# Antibody Fv variants against a VRR-NUC domain-containing protein

The target was a VRR-NUC domain-containing protein from Leptotrichiaceae: MNEKSLENKIKKHLKDNKHYYIKTHGSVFGKAGVPDLVACIDGKFIGIELKNPNGKGKISKLQIYNLDAILQSGGCTLLTDNYGDYIDFYNEITKKN

Starting Fv, with heavy (HC) and light (LC) chains each numbered sequentially: VH: QVQLQQSGAEVKKPGESLKISCEASGYNFADYHIGWVRQMPGKGLEWMGIINDGIGFIRYSPPFQGQVTITADRSITTAYLEWSSLKASDTAMYYCARGLLEDHPSSLAPWGQGTLVTVSS VL: DIQMTQSPDSLAVSLGERATINCESSQTVQFPRAKVNFLAWYQQKPGQPPKLLISWADERASGVPDRFSGSGSGTSFTLTISSLQAEDVAVYYCQQFRVLPQTFGQGTRLEIK

In silico complex, binder last:
């Protein structure tokens, strides 16, 4: 599955579950390395970075810095190249008590 | 080229105020953090705090919170470190250094040349 | 806060020999499940400001000679000087930049034996 196909499946799942999300457009106003998707799921700030499963798949240090900043702020982060990881992540963060 | 130029050495008495400067050039001042680092005589490096004037961000290491004030003036691309009442224990070399990354606290390069502050009776 | 502890406090190494300096953090400075470590090394020669040698644990800063290398991950890191030169006499510091406040190790003094 290429990165765009993975992104579209994740977007569809978010929409189907009525979660707000923003697709980021790479570098915006000189800010680089923001997550591909930013979402609000059950009141949590979620950052999702997609690797290209058919390309290099390398992630920049700046992208990792941004994901770690979300994590250190109490958000949840996912770095993935496949939909199964996303679903496992989603089930974990939405797990009922 | 990115440069940080610090103000000259200071000799002070306990109780006096002091404001030392770090003038930046060669980059967009508002885009980067500037950190302050203390080095007491014969001792190691101590991270004091950072400022990014572009986003109004200031953070101190706990031992320095309330002991010093970090400010900046974007119009002259200068960061400042200020004491309202110096103590003998403030005798040290003080460095400013720029964060390596745009918009993020990071490792530090370049460094200023240092400002020696001597506080004695 | 993340405490950074270096070892040894000082060492003496013969010219042309390998010098090894270790740094331990009290908490991980690695991003989970990635080979990205928020760790830097600095060199401070007598009478000079510190100079960035290595960032991201293993990336040499511009103009730093190839004899300097960094390695390690998580909580344990190493600075290696593969062939000591006379100009490498300095104090070396590690620093974490994952969380604020950033913190330095206590320093390691390197001398020529």
């Amino acid at each position: 599955m290429n990165e765009k196909s993975l992104e579209n499946k994740i977007k569809k799942h978010l929409k189907d579950n009525k979660h707000y999300y923003i697709k980021t457009h790479g570098s915006v106003f000189g800010k680089a390395g923001v997550p591909d998707l930013v979402a609000c799921i059950d009141g949590k700030f979620i950052g999702i970075e997609l690797k290209n499963p058919n390309g290099k798949g390398k992630i920049s240090k700046l992208q990792i810095y941004n994901l770690d900043a979300i994590l250190q702020s109490g958000g949840c982060t996912l770095l993935t190249d496949n939909y199964g990881d996303y679903i496992d992540f989603y089930n974990e963060i939405t797990k009922k008590n | 080229q990115v440069q940080l130029q610090q103000s000259g050495a200071e000799v002070k008495k306990p109780g006096e105020s002091l404001k030392i400067s770090c003038e930046a050039s060669g980059y967009n001042f508002a885009d980067y953090h500037i950190g302050w680092v203390r080095q007491m005589p014969g001792k190691g490096l101590e991270w004091m705090g950072i400022i990014n004037d572009g986003i109004g961000f200031i953070r101190y290491s706990p031992p320095f919170q309330g002991q010093v004030t970090i400010t900046a003036d974007r119009s002259i691309t200068t960061a400042y470190l200020e004491w309202s009442s110096l103590k003998a224990s403030d005798t040290a070399m003080y460095y400013c250094a720029r964060g390596l990354l745009e918009d993020h606290p990071s490792s530090l390069a370049p460094w200023g040349q240092g400002t020696l502050v001597t506080v004695s009776s | 806060d993340i405490q950074m502890t270096q070892s040894p406090d000082s060492l003496a190494v013969s010219l042309g020999e390998r010098a090894t300096i270790n740094c331990e953090s009290s908490q991980t400075v690695q991003f989970p499940r990635a080979k990205v470590n928020f760790l830097a090394w600095y060199q401070q020669k007598p009478g000079q400001p510190p100079k960035l040698l290595i960032s991201w644990a293993d990336e040499r800063a511009s103009g730093v000679p190839d004899r300097f290398s960094g390695s390690g991950s998580g909580t344990s890191f190493t600075l290696t000087i593969s062939s000591l030169q006379a100009e490498d006499v300095a104090v070396y510091y590690c620093q974490q930049f994952r969380v604020l406040p950033q913190t330095f190790g206590q320093g390691t003094r390197l001398e020529i034996k």

All structures and binding effects were computed rather than measured.

## LC F31V

LC F31V appeared detrimental to predicted binding. Neither the start nor this variant could be placed reliably on the target, so contacts could not explain the cost of the smaller side chain. The start remained the parent sequence.

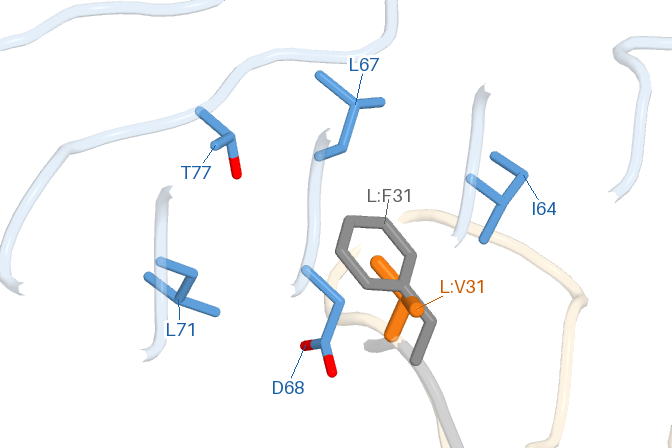
LC F31V, with the old side chain in gray, the new one in orange and target Ile64, Leu67, Asp68 and Leu71 in blue. Throughout, dashed lines are the polar contacts of just the one model drawn; the text goes by what most predictions agree on, which may be fewer bonds.

## HC P105I

With HC P105I, the modelled complex seemed more loosely bound, and the edit was dropped. Proline may have helped shape CDR-H3, but the binding geometry was uncertain both before and after.

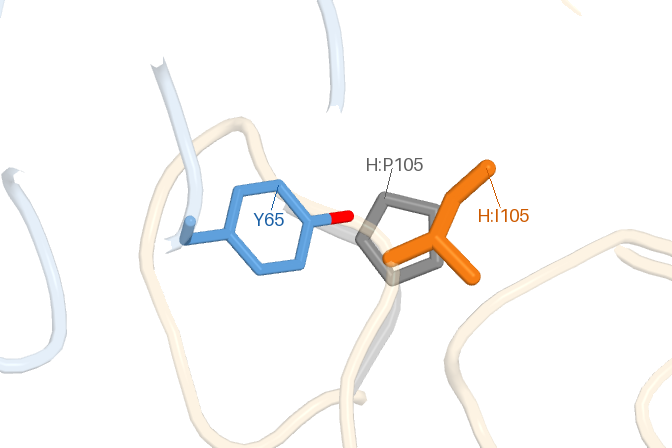
HC P105I with target Tyr65.

## HC H104M

With HC H104M in place, the Fv was predicted to bind better. A credible pose emerged, with this CDR-H3 methionine lying against target Leu62 and Tyr65. A flexible, nonpolar side chain probably suited that helical patch better than polar histidine. The variant became the parent sequence.

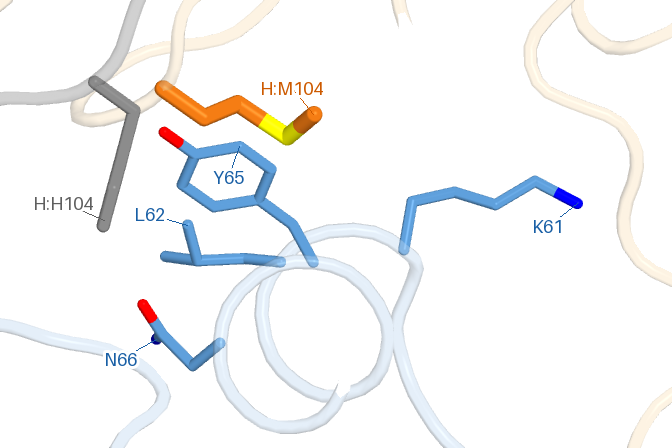
HC H104M with target Lys61, Leu62, Tyr65 and Asn66.

## HC M104G + LC R33Y

HC M104G + LC R33Y left predicted binding about level with the parent sequence. Glycine gave up target Leu62 and only grazed Tyr65. In CDR-L1, tyrosine rested on target Leu71, whereas arginine had brushed Leu78 and Leu79. HC Leu101 also shifted from target Lys61 to Tyr65, and HC Asp103 gained a salt bridge to target Lys31. Gains may have offset losses; neither edit was kept.

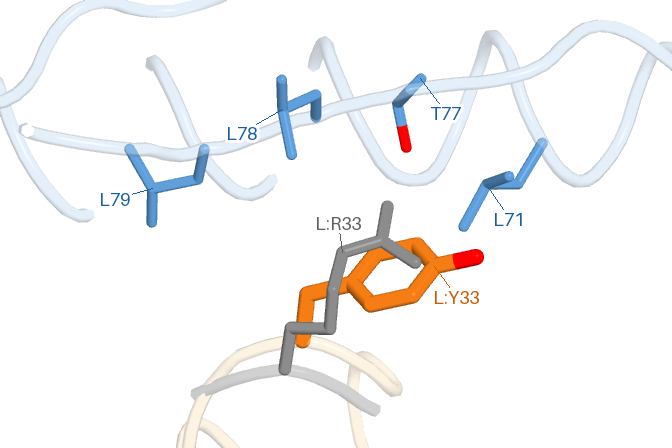
LC R33Y with target Leu71, Thr77, Leu78 and Leu79.

## LC E59W

Compared with the parent sequence, LC E59W produced much looser predicted binding and was discarded. The CDR-L2 glutamate had formed a salt bridge with target Lys61. Bulky, uncharged tryptophan could not replace that pairing, which may explain why the Fv no longer had a dependable pose.

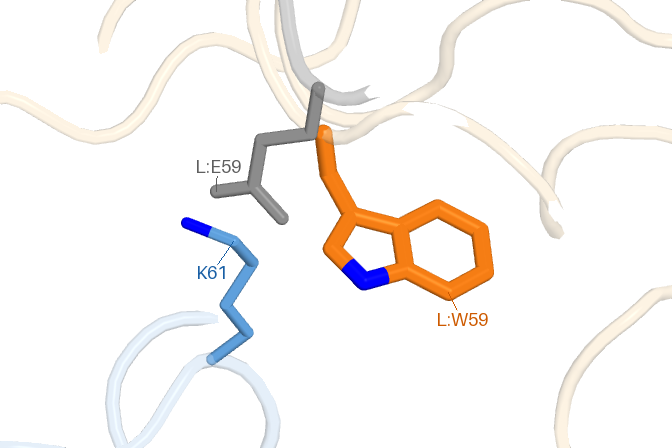
LC E59W with target Lys61.

## LC F38L

LC F38L appeared highly detrimental to modelled binding and was dropped. This CDR-L1 phenylalanine had covered target Ile64, Tyr65 and Asp68, while leucine left the placement uncertain. The broad ring was probably needed to span that stretch of helix.

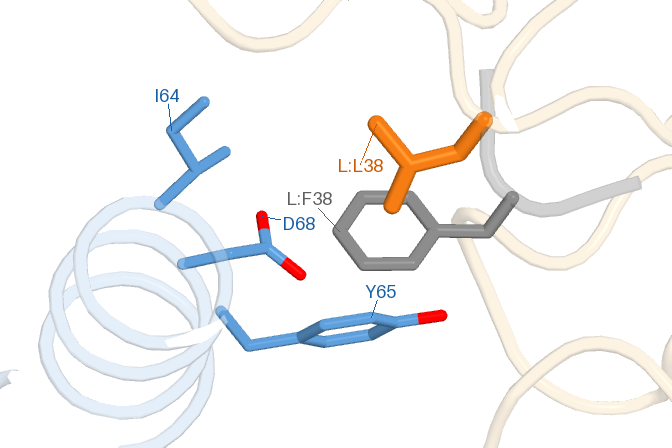
LC F38L with target Ile64, Tyr65 and Asp68.

## LC F38R

With LC F38R, the predicted complex seemed far more loosely bound. The ring's contacts with target Ile64, Tyr65 and Asp68 again gave way to an unresolved pose. Arginine could in principle pair with aspartate, but aromatic packing apparently mattered more, and phenylalanine stayed.

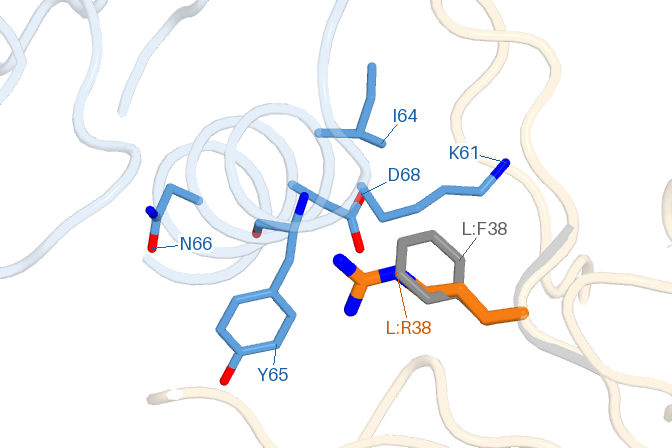
LC F38R laid onto the earlier design's pose, with target Ile64, Tyr65 and Asp68.

## HC L101V

With HC L101V in place, the Fv was expected to bind about equally well. The CDR-H3 leucine had leaned on target Lys61, whereas the shorter valine made no consistent target contact. That interaction seemed to contribute little, and the parent sequence was retained.

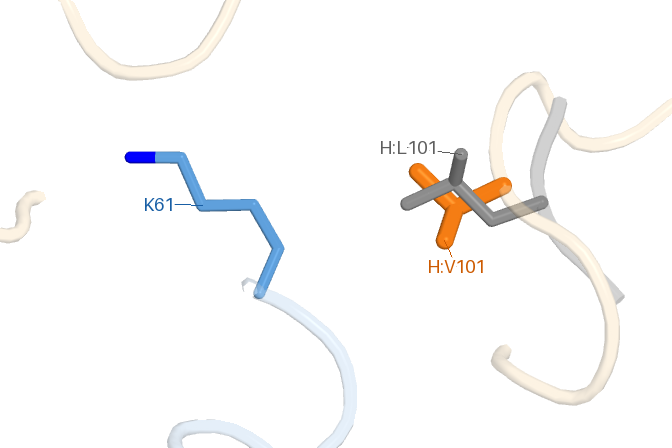
HC L101V with target Lys61.

## LC V99S

LC V99S was computed to be roughly on par with the parent sequence. In CDR-L3, valine's packing against target Gln72 became a hydrogen bond from serine, apparently an even trade at this polar residue. The variant was not adopted.

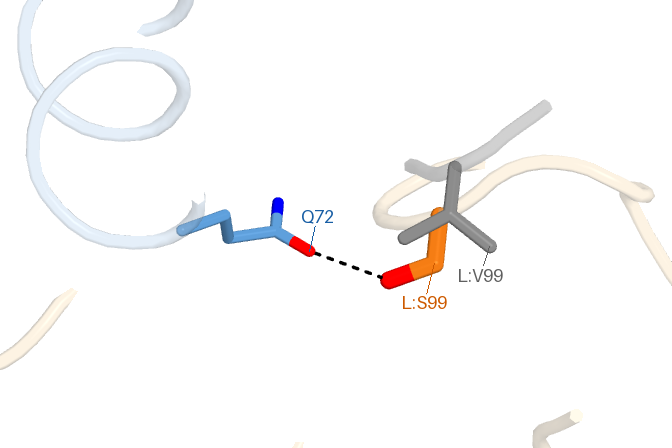
LC V99S with target Gln72.

## LC F31A

Relative to the parent sequence, LC F31A gave far weaker predicted binding and was discarded. The CDR-L1 ring had nestled against target Ile64, Leu67, Asp68 and Leu71. Alanine yielded no trustworthy pose, probably because a methyl group could not cover this largely hydrophobic helix face.

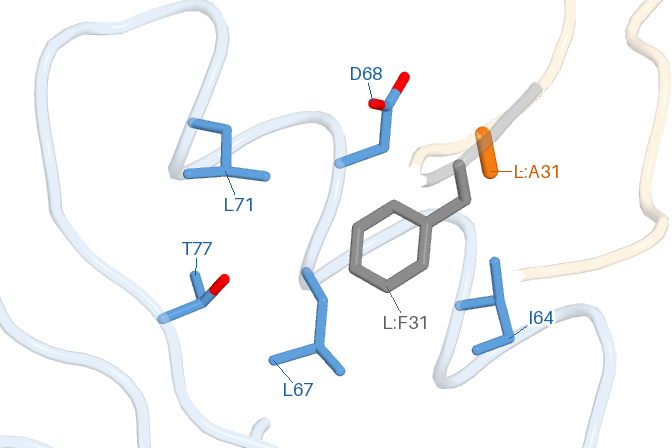
LC F31A with target Ile64, Leu67, Asp68 and Leu71.

## LC F31L

LC F31L appeared very damaging to predicted binding and was also dropped. Leucine preserved hydrophobicity, yet the Fv could not be positioned reliably. The patch from target Ile64 to Leu71 seemed to require phenylalanine's size or flat shape as well.

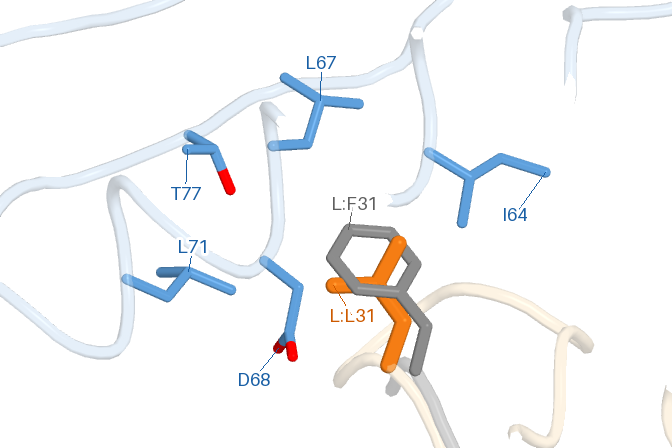
LC F31L with target Ile64, Leu67, Asp68 and Leu71.

## HC P105L + LC W56D

With HC P105L + LC W56D, the modelled complex seemed more loosely bound. HC Pro105 had sat against target Tyr65, and LC Trp56, in CDR-L2, against target Lys61. Afterward, the pose was uncertain. Lost packing may have outweighed any attraction between aspartate and lysine, but the two edits' effects could not be separated. Neither was kept.

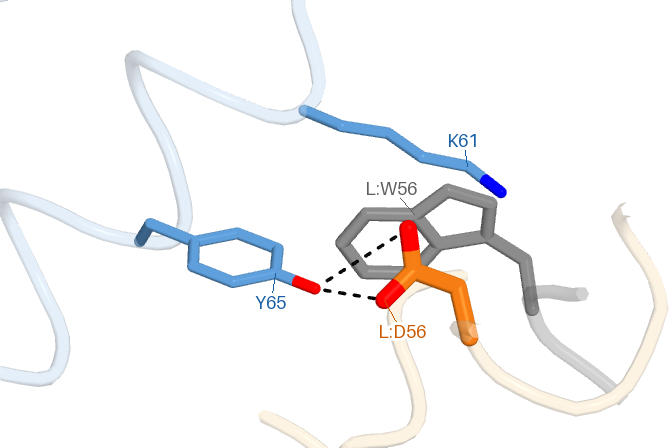
LC W56D with target Lys61 and Tyr65.

## LC R33E

With LC R33E in place, the Fv was predicted to bind far better. Arginine had only skimmed target Leu78 and Leu79. Glutamate packed against both and hydrogen-bonded to target Thr77 and the Leu79 backbone. This strand probably offered hydrogen-bond donors that a carboxylate could use and arginine could not. The variant became the parent sequence.

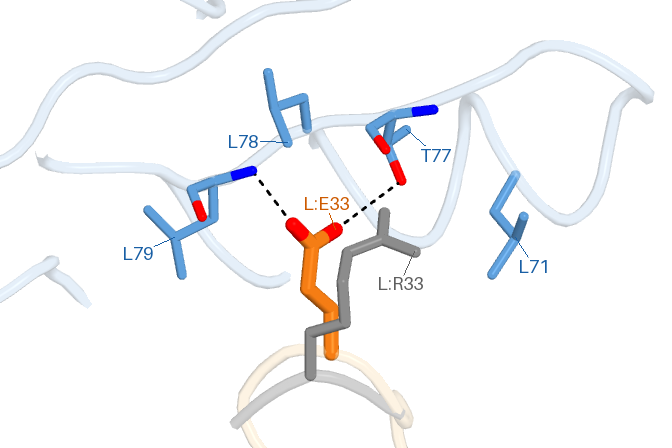
LC R33E with target Leu71, Thr77, Leu78 and Leu79.

## LC F31P

LC F31P left predicted binding much looser than that of the parent sequence and was discarded. Proline retained contact with target Ile64 and Asp68 but lost Leu67 and Leu71. Although LC Val36 picked up target Lys61, LC Glu33 stopped packing against target Leu78 and Leu79, and LC Phe38 against target Asp68. These wider changes suggested that CDR-L1 had shifted.

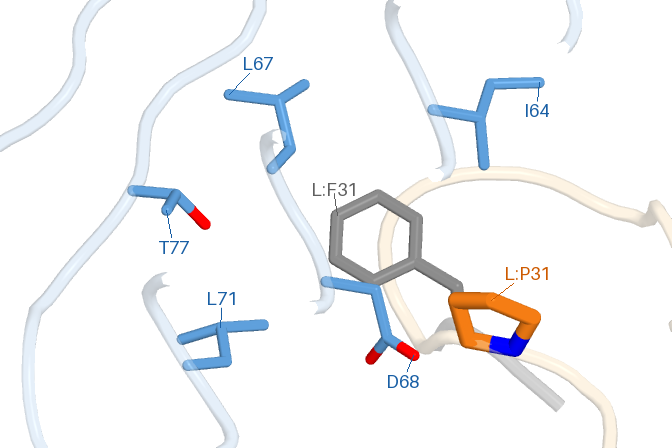
LC F31P with target Ile64, Leu67, Asp68 and Leu71.

## HC D103G + LC V99S

Compared with the parent sequence, HC D103G + LC V99S produced tighter predicted binding, and both edits were kept. In CDR-H3, aspartate had pressed against target Leu62, which glycine scarcely reached. LC Ser99 hydrogen-bonded to target Gln72, replacing valine's by now marginal contact. Removing a charge beside leucine and adding a polar bond may both have helped. However, LC V99S alone had been neutral in an earlier background and HC D103G was never isolated, so the credit belonged to the pair.

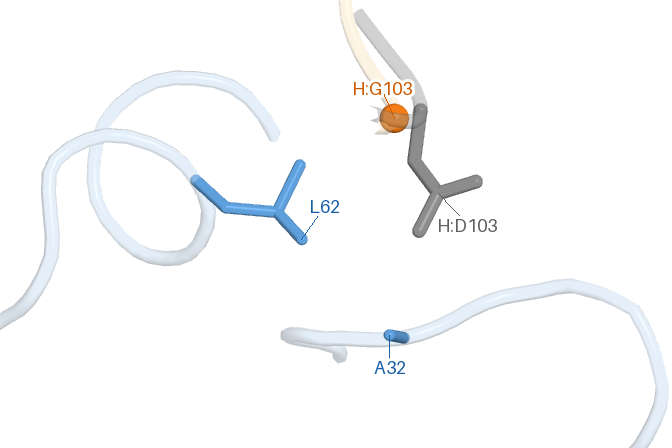
HC D103G with target Ala32 and Leu62.

## What the predictions favored

The best design carried HC D103G + HC H104M + LC R33E + LC V99S: VH: QVQLQQSGAEVKKPGESLKISCEASGYNFADYHIGWVRQMPGKGLEWMGIINDGIGFIRYSPPFQGQVTITADRSITTAYLEWSSLKASDTAMYYCARGLLEGMPSSLAPWGQGTLVTVSS VL: DIQMTQSPDSLAVSLGERATINCESSQTVQFPEAKVNFLAWYQQKPGQPPKLLISWADERASGVPDRFSGSGSGTSFTLTISSLQAEDVAVYYCQQFRSLPQTFGQGTRLEIK

It was predicted to bind far better than the start, with moderate confidence in its interface.

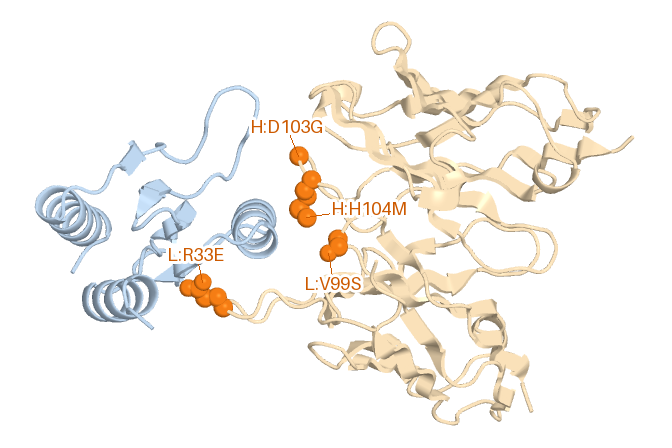
The final complex, with the target pale blue, the binder pale orange and side chains differing from the start as orange spheres.

The predictions favored a binder that covered the target helix from Lys61 to Gln72 and reached the neighboring strand. CDR-L1 carried much of this interface. LC Phe31 and Phe38 laid aromatic rings on the helix, and every replacement tried at either position fared worse. LC Glu33 supplied hydrogen-bond acceptors for target Thr77 and the Leu79 backbone.

Target Lys61 favored an acidic partner at LC Glu59, with LC Trp56 packed alongside. Target Leu62 and Tyr65 suited nonpolar HC Met104, although glycine was tolerated there together with LC R33Y. HC Pro105 also met target Tyr65. Further along, LC Arg98, never varied, formed a salt bridge with target Asp68. Small, polar LC Ser99 was favored together with HC Gly103, while HC Leu101 tolerated shortening.

The predictions argued against replacing either CDR-L1 phenylalanine, even with leucine, swapping LC Glu59 for neutral bulk, leaving arginine at LC position 33, or exchanging HC Pro105 for a branched side chain.